User: Which surface does this nanobody cover on its target, the antirepressor protein C-terminal domain-containing protein from Parcubacteria group? Here are the starting sequences.
Target: MDDNLENRVKELEDRVKILEAGLVESVRTTTVIHPDNRVNFLEFLGQKKLDDDVKRTLAIAYWLDYFEKVDSFNVSDIEKYFRLARYAVPKNLNDKLSMNEKNRHVHPHRVKKGGKKSWYITNKGADFVETKLNKSN
Starting nanobody: EVQLVESGGGQVETGGSLRLSCQASGSTSSIKTMAWFRQRPGKEREFVATIVIFGGFATYGSSVKGRFTISRDNAKSTVYLQMNSLKPEDTAVYYCYARMSGSTSWGQGTQVTVSS

The two are predicted to dock like this:
Amino acid sequence: MDDNLENRVKELEDRVKILEAGLVESVRTTTVIHPDNRVNFLEFLGQKKLDDDVKRTLAIAYWLDYFEKVDSFNVSDIEKYFRLARYAVPKNLNDKLSMNEKNRHVHPHRVKKGGKKSWYITNKGADFVETKLNKSN
Amino acid sequence: EVQLVESGGGQVETGGSLRLSCQASGSTSSIKTMAWFRQRPGKEREFVATIVIFGGFATYGSSVKGRFTISRDNAKSTVYLQMNSLKPEDTAVYYCYARMSGSTSWGQGTQVTVSS
Repeated sequence: MDDNLENRVKELEDRVKILEAGLVESVRTTTVIHPDNRVNFLEFLGQKKLDDDVKRTLAIAYWLDYFEKVDSFNVSDIEKYFRLARYAVPKNLNDKLSMNEKNRHVHPHRVKKGGKKSWYITNKGADFVETKLNKSN
Repeated sequence: EVQLVESGGGQVETGGSLRLSCQASGSTSSIKTMAWFRQRPGKEREFVATIVIFGGFATYGSSVKGRFTISRDNAKSTVYLQMNSLKPEDTAVYYCYARMSGSTSWGQGTQVTVSS
């Protein structure tokens, strides 16, 4: 790819135009989560065996990375998705993230998010969600 | 770096079927997800379907759920979109998309035209 700064600026300008158009449509319909994505999220969770909050936290981290395409997440991001899933939010959600960190399923991100510690899902964590948390088998 | 090439577009009657293919080349082992988007005439690009390459879980836009199926052949680095029960409103340019850690790639698009 050409490293020309002008080309990079034009690409960013085009992306901003797309985001601005999407923002106008979002303001008119919803302000948080697109209805299609919520249905897909709930279907994803329904295929997983999530019998404790450590597993629920990891499944949400997987969803954020793979389908919401975030670079990192913090406790507030996870809490939002607990509420969307209608899971009771544990008193100390950070403990669930710490347990997943201990299991090497998530790793601290170098950059804080919203002034809070943030994480990303590891390849080991993603593999665990994909192969060990399925309801069938 | 990943390159994406779509194929399989064309013209079909309402109620018909088409199968799109998207072949990835380059650093394909780094791909986390692949997806199809479409741009209908006069509209902005919209989500159609996504598949996780190693996990296989797929999600769909509400307007295509139940009619379209996304699938993968990892040995060929190829993703397919089986489009059934096609409607005139499915007429669009269909784009393949790939996401890696920290980067994305888009294909050039393939035209699908569904006639009345």

Advisor: It covers a patch made of helices and the loop after one of them. Numbering here simply runs along each chain; it is not an antibody scheme. The target offers acidic Asp36, Glu43 and Asp65, aromatic Phe44, Trp63, Tyr66 and Phe67, and Lys69 in the loop. On the binder, Lys32 and Arg99 form salt bridges with the target's Asp65, and Lys65 forms one with Glu43. Phe57 rests on the target's Phe44, Gln47 and Phe67, beside Thr59. The backbones of Tyr60 and Ser62 hydrogen-bond to the target's Asn40 and Asp36. All of this, like every outcome below, comes from modelling: no effect has been checked at the bench.

User: The first mutant combines G55P, F57G and T59I in CDR2 with Y97V in CDR3. What do those residues do beforehand, and how does it fare?

Advisor: Binder Phe57 and Thr59 both contact the target's Phe67; Phe57 also lies on Phe44 and Gln47, and Thr59 on Asn40 and Trp63. Tyr97 rests on the target's Lys69, while Gly55 only grazes Glu130. The mutant comes out behind in the prediction, so the starting design remains the incumbent. The model cannot place it reliably, so there are no new contacts to read. Losing the aromatic ring at 57 may contribute, but four changes arrive together.

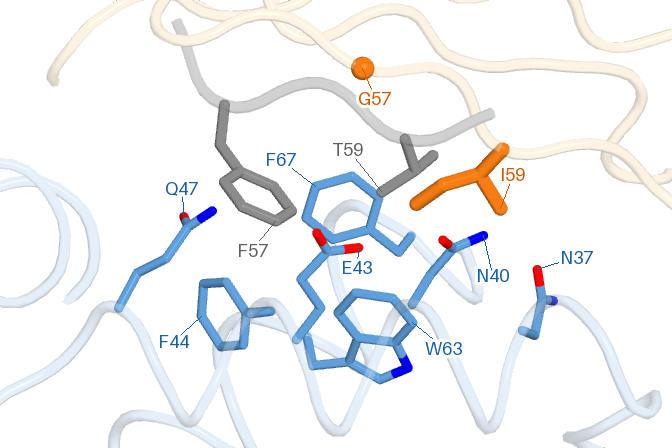
Close-up of T59I and F57G, old side chains gray and new ones orange, with target residues including Asn40, Phe44, Trp63 and Phe67 in blue. Here and below, any dashes link polar atoms that lie close in one sampled model; the text follows the consensus of the predictions, so the two can differ.

User: What about G55W, F57G and T59D, again on the starting design?

Advisor: The same CDR2 contacts are at stake: binder Phe57 and Thr59 against the target's Phe67 and its neighbors, with Gly55 at the edge near Glu130. This mutant is predicted to impair binding, and the incumbent stays. Again no dependable pose emerges. Glycine at 57 gives up a large hydrophobic surface, and an acidic Asp59 probably sits poorly beside Trp63 and Phe67, though the trio can't be untangled.

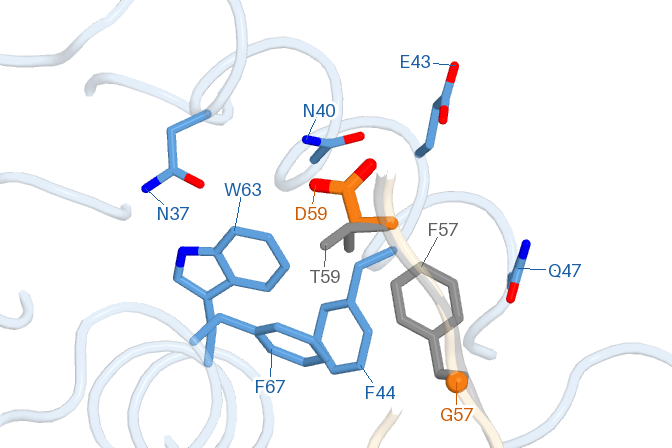
T59D and F57G laid onto the earlier design's pose, with the target's Asn40, Phe44, Trp63 and Phe67 among the residues drawn.

User: Next, K32R in CDR1, T50N and F54L in CDR2, and G102L in CDR3, all on the starting design.

Advisor: Binder Lys32 pairs with the target's Asp65 and lies on Tyr66; Thr50 touches Phe67, Phe54 makes slight contact with Glu130, and Gly102 has no lasting contact. The mutant comes out far ahead in the prediction and becomes the incumbent, carrying all four changes. The pose shifts. Arg32 now forms salt bridges with the target's Asp127 and Glu130, hydrogen-bonds to Asn123, and still lies on Tyr66. Asn50 hydrogen-bonds to Lys69 and to the backbone of Tyr66, and Leu54 rests on Glu130. Ser62 loses its hydrogen bonds to Asp36. Arginine's positive charge plausibly suits the acidic pair, but the gain belongs to the group.

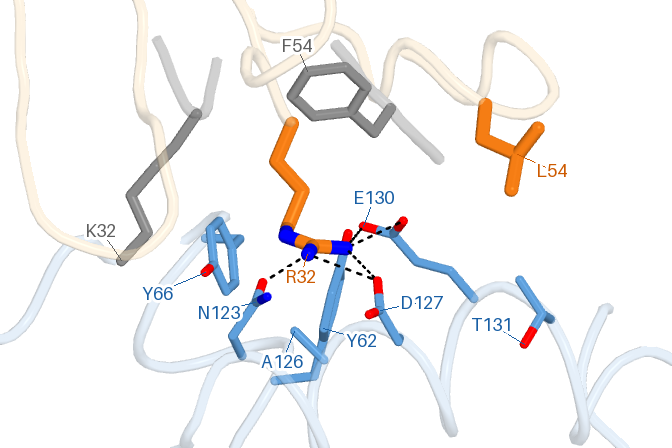
Close-up of K32R and F54L, with the target's Tyr66, Asn123, Asp127 and Glu130 among the residues drawn.

User: How does R32V with S101Q do on that new incumbent?

Advisor: Binder Arg32 holds the target's Asp127 and Glu130, and Ser101 hydrogen-bonds to Asn123. The double mutant is much less likely to bind, by the model, and is set aside. Its pose is unreliable. Valine has no charge to offer the two acids, which is a likely part of the loss; the share due to Gln101 is unknown.

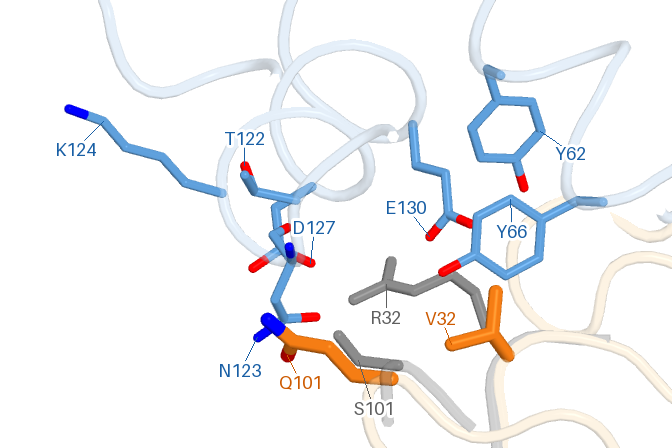
R32V and S101Q laid onto the earlier design's pose, with the target's Tyr66, Asn123, Asp127 and Glu130 among the residues drawn.

User: And R32K alone, which keeps the positive charge?

Advisor: The residue replaced is the same Arg32, with its salt bridges to the target's Asp127 and Glu130 and its hydrogen bond to Asn123. The change is expected to hurt badly, and the incumbent stands. No trustworthy pose comes back. Charge alone therefore seems insufficient; arginine's larger head group, with more hydrogen-bonding capacity, may be what lysine lacks.

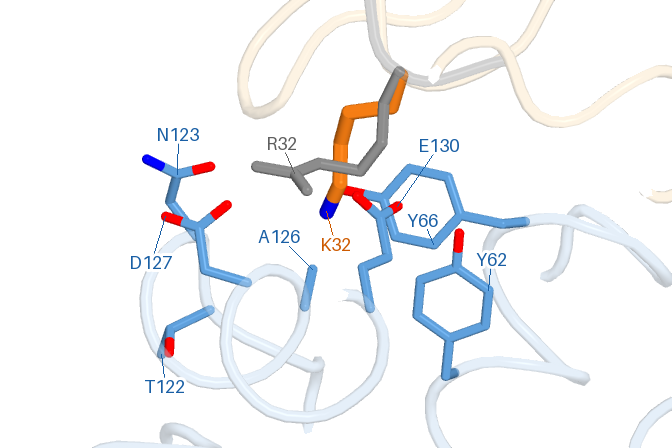
R32K laid onto the earlier design's pose, with the target's Tyr66, Asn123, Asp127 and Glu130 among the residues drawn.

User: What does Y97Q do in CDR3, as a single change?

Advisor: Binder Tyr97 lies against the target's Lys69. Replacing it is predicted to improve binding, so this mutant becomes the incumbent. Gln97 keeps the contact with Lys69 and adds a hydrogen bond to it. Binder Thr33 also gains a hydrogen bond to Lys69, and Leu102 reaches Tyr120. A polar amide probably suits the lysine well.

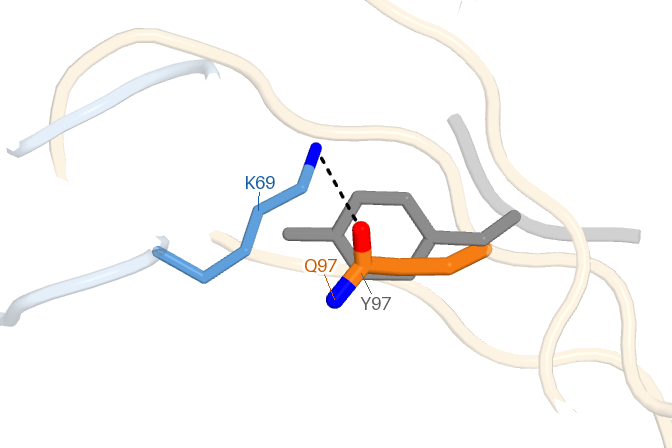
Close-up of Y97Q, with the target's Lys69 drawn.

User: Then T28I, in CDR1. Does Thr28 touch the target at all?

Advisor: Not in any lasting way. Even so, the mutant falls far behind the incumbent in the prediction and is not kept. Ile28 makes no lasting contact either. What disappears lies elsewhere: binder Thr33's hydrogen bond to the target's Lys69, and Gln97's packing against that same lysine. The contacts don't show why a change at 28 should cost so much.

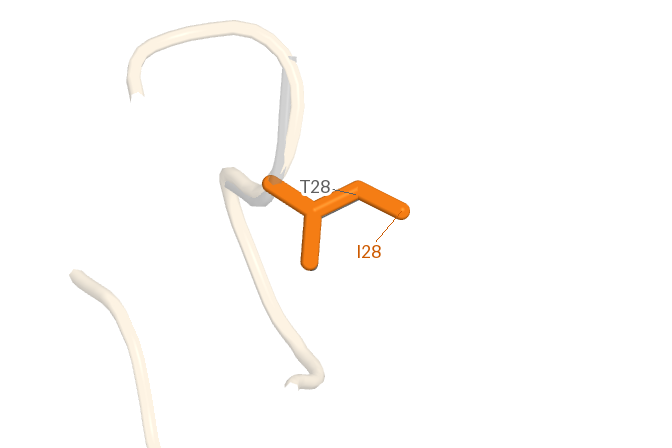
Close-up of T28I, the old binder laid onto the new pose, with no target residue close enough to be drawn.

User: What if the aromatic at 57 grows, with F57W alongside L102Y?

Advisor: Binder Phe57 now spans the target's Glu43, Phe44, Gln47 and Phe67, and Leu102 rests on Tyr120. Together the changes are expected to hurt, and by a wide margin, so the incumbent holds. The model finds no pose it trusts. Tryptophan is still aromatic but bulkier, so it may not fit where phenylalanine does; Tyr102 could equally be involved.

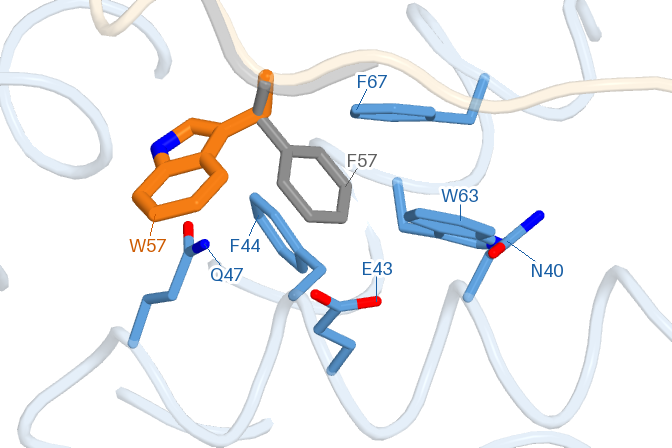
F57W laid onto the earlier design's pose, with the target's Glu43, Phe44, Gln47 and Phe67 among the residues drawn.

User: Now T33S, A35G and N50P together.

Advisor: Binder Thr33 lies on the target's Tyr66 and hydrogen-bonds to Lys69. Asn50 hydrogen-bonds to Lys69 and to Tyr66's backbone, while Ala35 only brushes Lys69. This mutant is far less likely to bind, by the model, and the incumbent is unchanged. Its placement is uncertain. Proline lacks the polar side chain that asparagine uses here, a plausible contributor, but the three changes are not separated.

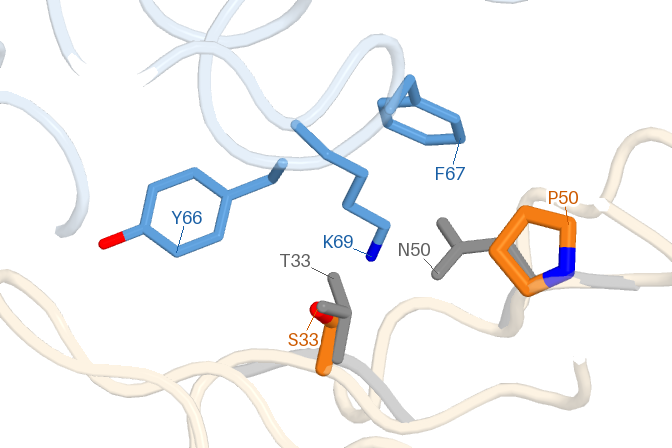
T33S and N50P laid onto the earlier design's pose, with the target's Tyr66, Phe67 and Lys69 drawn.

User: Next is a set of four: R32L, N50L, V52D and T59S.

Advisor: Binder Arg32 bridges to the target's Asp127 and Glu130 and hydrogen-bonds to Asn123. Asn50 reaches Lys69, Val52 rests on Phe67, and Thr59 touches Asn40, Trp63 and Phe67. The prediction puts the mutant far behind, and the incumbent remains. No pose can be relied on. Leu32 removes a positive charge facing acids, while Asp52 sets a negative charge against an aromatic; either may hurt, and with four changes made at once there is no telling which matters more.

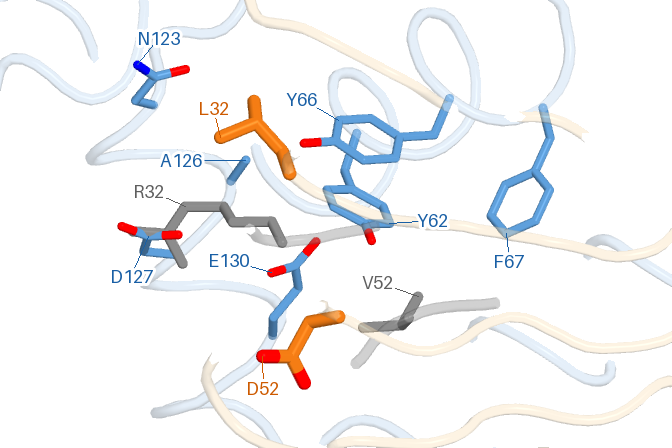
Close-up of R32L and V52D, with the target's Tyr66, Phe67, Asp127 and Glu130 among the residues drawn.

User: R32K again, but on the incumbent that carries Gln97?

Advisor: Arg32 still has its salt bridges to the target's Asp127 and Glu130. The lysine mutant comes out behind in the prediction, plainly though not drastically, and is dropped. This time a pose is visible, and it is shifted: Lys32 pairs with the target's Asp65 and lies on Tyr66, as in the starting design. Binder Lys65 and Arg99 gain salt bridges to Glu43 and Asp71, but Asn50 loses its hydrogen bond to Tyr66's backbone. Lysine appears to trade one acidic site for another, with no predicted benefit.

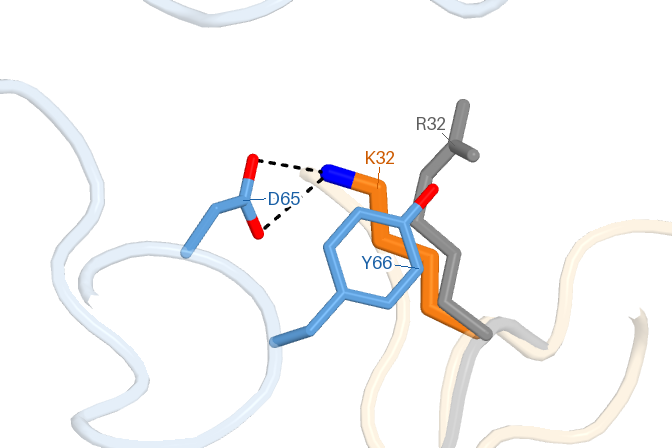
Close-up of R32K, the old binder laid onto the new pose, with the target's Asp65 and Tyr66 drawn.

User: And R32Y, an aromatic at the same place?

Advisor: The same arginine contacts are given up, including those to the target's Asp127, Glu130 and Asn123. The change is predicted to impair binding severely, and the incumbent stays. The model offers no firm pose. Tyrosine could in principle lie against Tyr66, but it brings no positive charge for the acids, which probably counts against it.

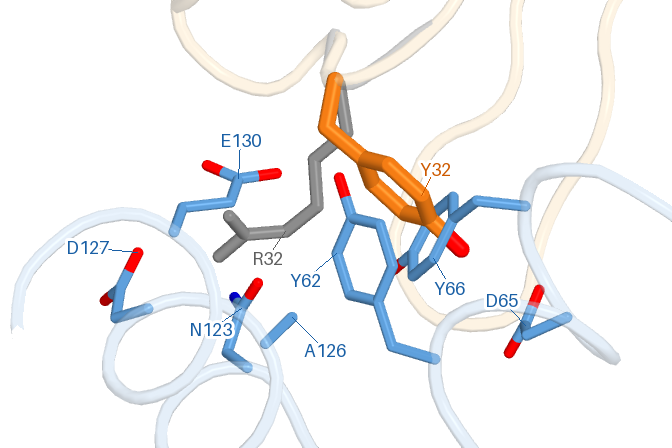
R32Y laid onto the earlier design's pose, with the target's Tyr66, Asn123, Asp127 and Glu130 among the residues drawn.

User: What about T33Y, Q97N, R99S and S101D in one mutant?

Advisor: Binder Thr33 and Gln97 both hydrogen-bond to the target's Lys69. Arg99 forms a salt bridge with Asp65 and lies on Tyr66, and Ser101 rests on Asn123. The mutant lands far behind the incumbent in the prediction and goes no further. Its pose is not dependable. Serine at 99 cannot form a salt bridge with Asp65, one possible cost among four changes.

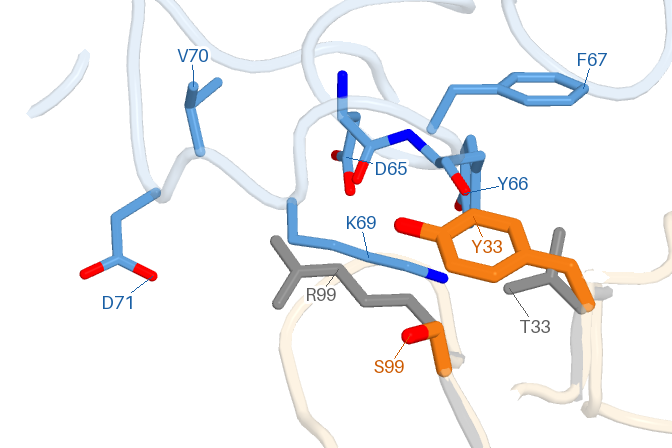
T33Y and R99S laid onto the earlier design's pose, with the target's Asp65, Tyr66, Lys69 and Asp71 among the residues drawn.

User: T33A changes that threonine by itself. What happens?

Advisor: Binder Thr33 touches the target's Tyr66 and hydrogen-bonds to Lys69. Its replacement is expected to hurt a great deal, leaving the incumbent in place. The model loses confidence in the pose. Alanine has no hydroxyl, so it cannot make the side-chain hydrogen bond to Lys69, a likely reason for at least part of the drop.

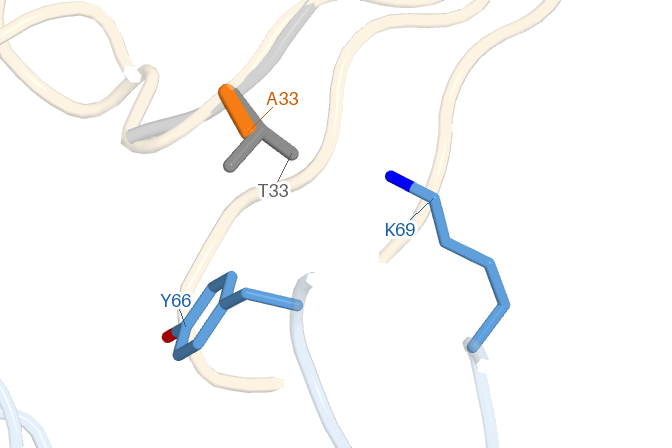
T33A laid onto the earlier design's pose, with the target's Tyr66 and Lys69 drawn.

User: Now R99T with S101G, both in CDR3.

Advisor: Binder Arg99 pairs with the target's Asp65 and lies on Tyr66; Ser101 rests on Asn123. The mutant is more likely to bind, by the model, and becomes the incumbent with both changes. In a shifted pose, Thr99 stays on the target's Tyr66 and hydrogen-bonds to Lys69, while Gly101's backbone hydrogen-bonds to Tyr66. Binder Arg32 adds contacts with Tyr62 and a hydrogen bond to Tyr66. These new contacts may offset the lost salt bridge, but the two changes share the credit.

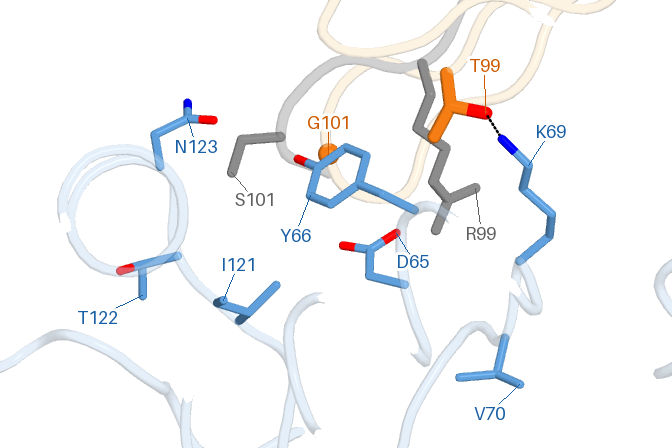
Close-up of R99T and S101G, with the target's Asp65, Tyr66, Lys69 and Asn123 among the residues drawn.

User: How does F57R do on this incumbent?

Advisor: Binder Phe57 lies across the target's Glu43, Phe44, Gln47 and Phe67. The single change comes out far behind in the prediction, and the incumbent keeps its phenylalanine. No settled pose appears. Arginine might be imagined pairing with Glu43, yet it gives up the hydrophobic ring that contacts Phe44 and Phe67, probably the larger loss.

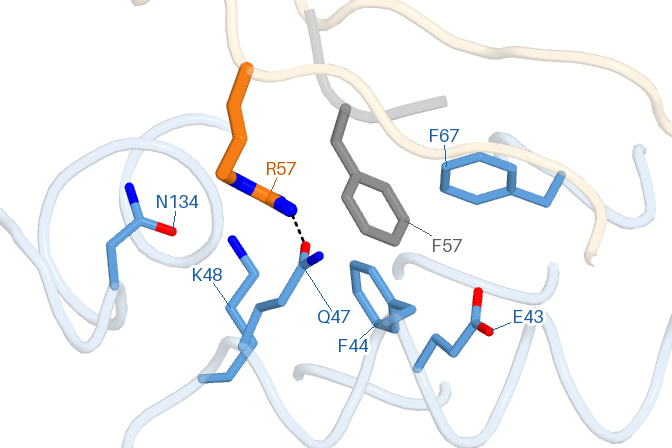
Close-up of F57R, with the target's Glu43, Phe44, Gln47 and Phe67 among the residues drawn.

User: Then T28I, T99R and L102G together?

Advisor: Binder Thr28 has no lasting contact, Thr99 touches the target's Tyr66 and Lys69, and Leu102 rests on Asp71 and Tyr120. The trio is predicted to improve binding and becomes the incumbent. Arg99 now forms salt bridges with the target's Asp65 and Asp71, hydrogen-bonds to the backbones of Asp65 and Val70, and lies on Tyr66 and Lys69. Ile28 and Gly102 make no lasting contact. Arginine's charge suits the two acids, which may explain some of the gain. T28I hurts alone in an earlier background, so its effect here is unresolved.

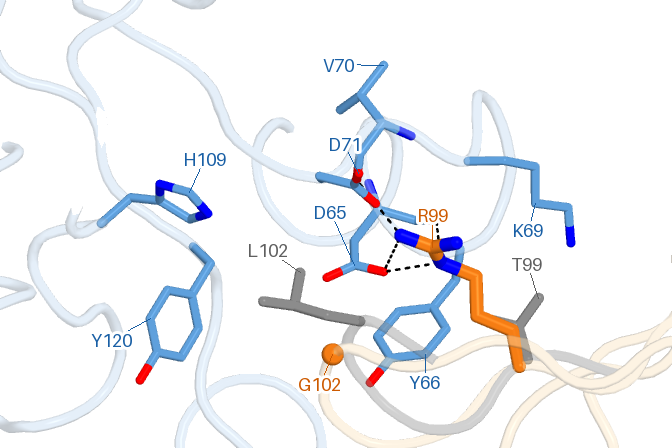
Close-up of T99R and L102G, with the target's Asp65, Tyr66, Asp71 and Tyr120 among the residues drawn.

User: And T33I with F57Y?

Advisor: Binder Thr33 hydrogen-bonds to the target's Lys69, and Phe57 covers Glu43, Phe44, Gln47 and Phe67. The pair is expected to hurt strongly, so the incumbent stands. The binder settles in a different pose: Ile33 still lies on the target's Tyr66 but has no hydrogen bond to Lys69, and Tyr57 touches Tyr66 and Phe67 without reaching Glu43, Phe44 or Gln47. Isoleucine's nonpolar side chain cannot replace threonine's hydrogen bond, though Tyr57 may matter just as much.

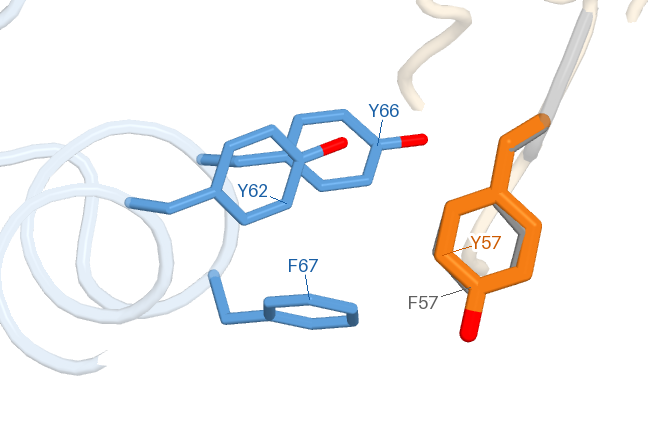
Close-up of F57Y, the old binder laid onto the new pose, with the target's Tyr62, Tyr66 and Phe67 drawn.

User: Which design is the overall best, and what does this target want from a binder?

Advisor: The best is the mutant with T28I, T99R and L102G, predicted to be far better than the start. Relative to the start it carries T28I, K32R, T50N, F54L, Y97Q and S101G; positions 99 and 102 are back to their original residues.
Final nanobody: EVQLVESGGGQVETGGSLRLSCQASGSISSIRTMAWFRQRPGKEREFVANIVILGGFATYGSSVKGRFTISRDNAKSTVYLQMNSLKPEDTAVYYCQARMGGSTSWGQGTQVTVSS

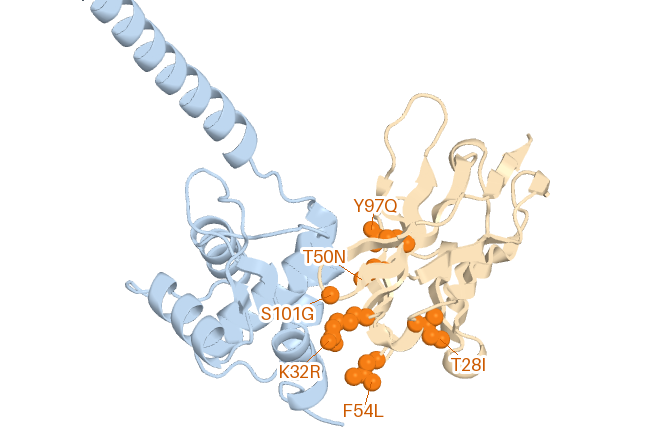
The whole final complex, target pale blue and binder pale orange, with the side chains that differ from the start shown as orange spheres.

The predictions favor arginine at binder position 32, facing the target's Asp127 and Glu130. Lysine falls behind in both single tests, and uncharged replacements do no better. Position 33 favors a threonine that touches Tyr66 and hydrogen-bonds to Lys69: alanine alone hurts, while serine, tyrosine and isoleucine fail only in company. Glutamine at 97 also suits Lys69, and beats tyrosine on its own.

Position 57 favors phenylalanine against the target's Phe44 and Phe67. Arginine fails there alone; glycine, tryptophan and tyrosine fail in groups. Asn50 looks useful for its polar contacts with Lys69 and Tyr66's backbone, but it is never isolated. Val52 and Thr59 contact Phe67, and the groups that alter them lose. Arginine at 99 can serve Asp65 and Asp71, although threonine also appears in a winning mutant. Glycine at 101 is favored only as part of a pair.

So the predictions advise against removing the arginine at 32, the hydrogen-bonding side chain at 33 or the phenylalanine at 57. Positions 54 and 102 remain open, because they change only in company. So does 28, where isoleucine hurts alone yet sits in the best design, without a lasting contact either time.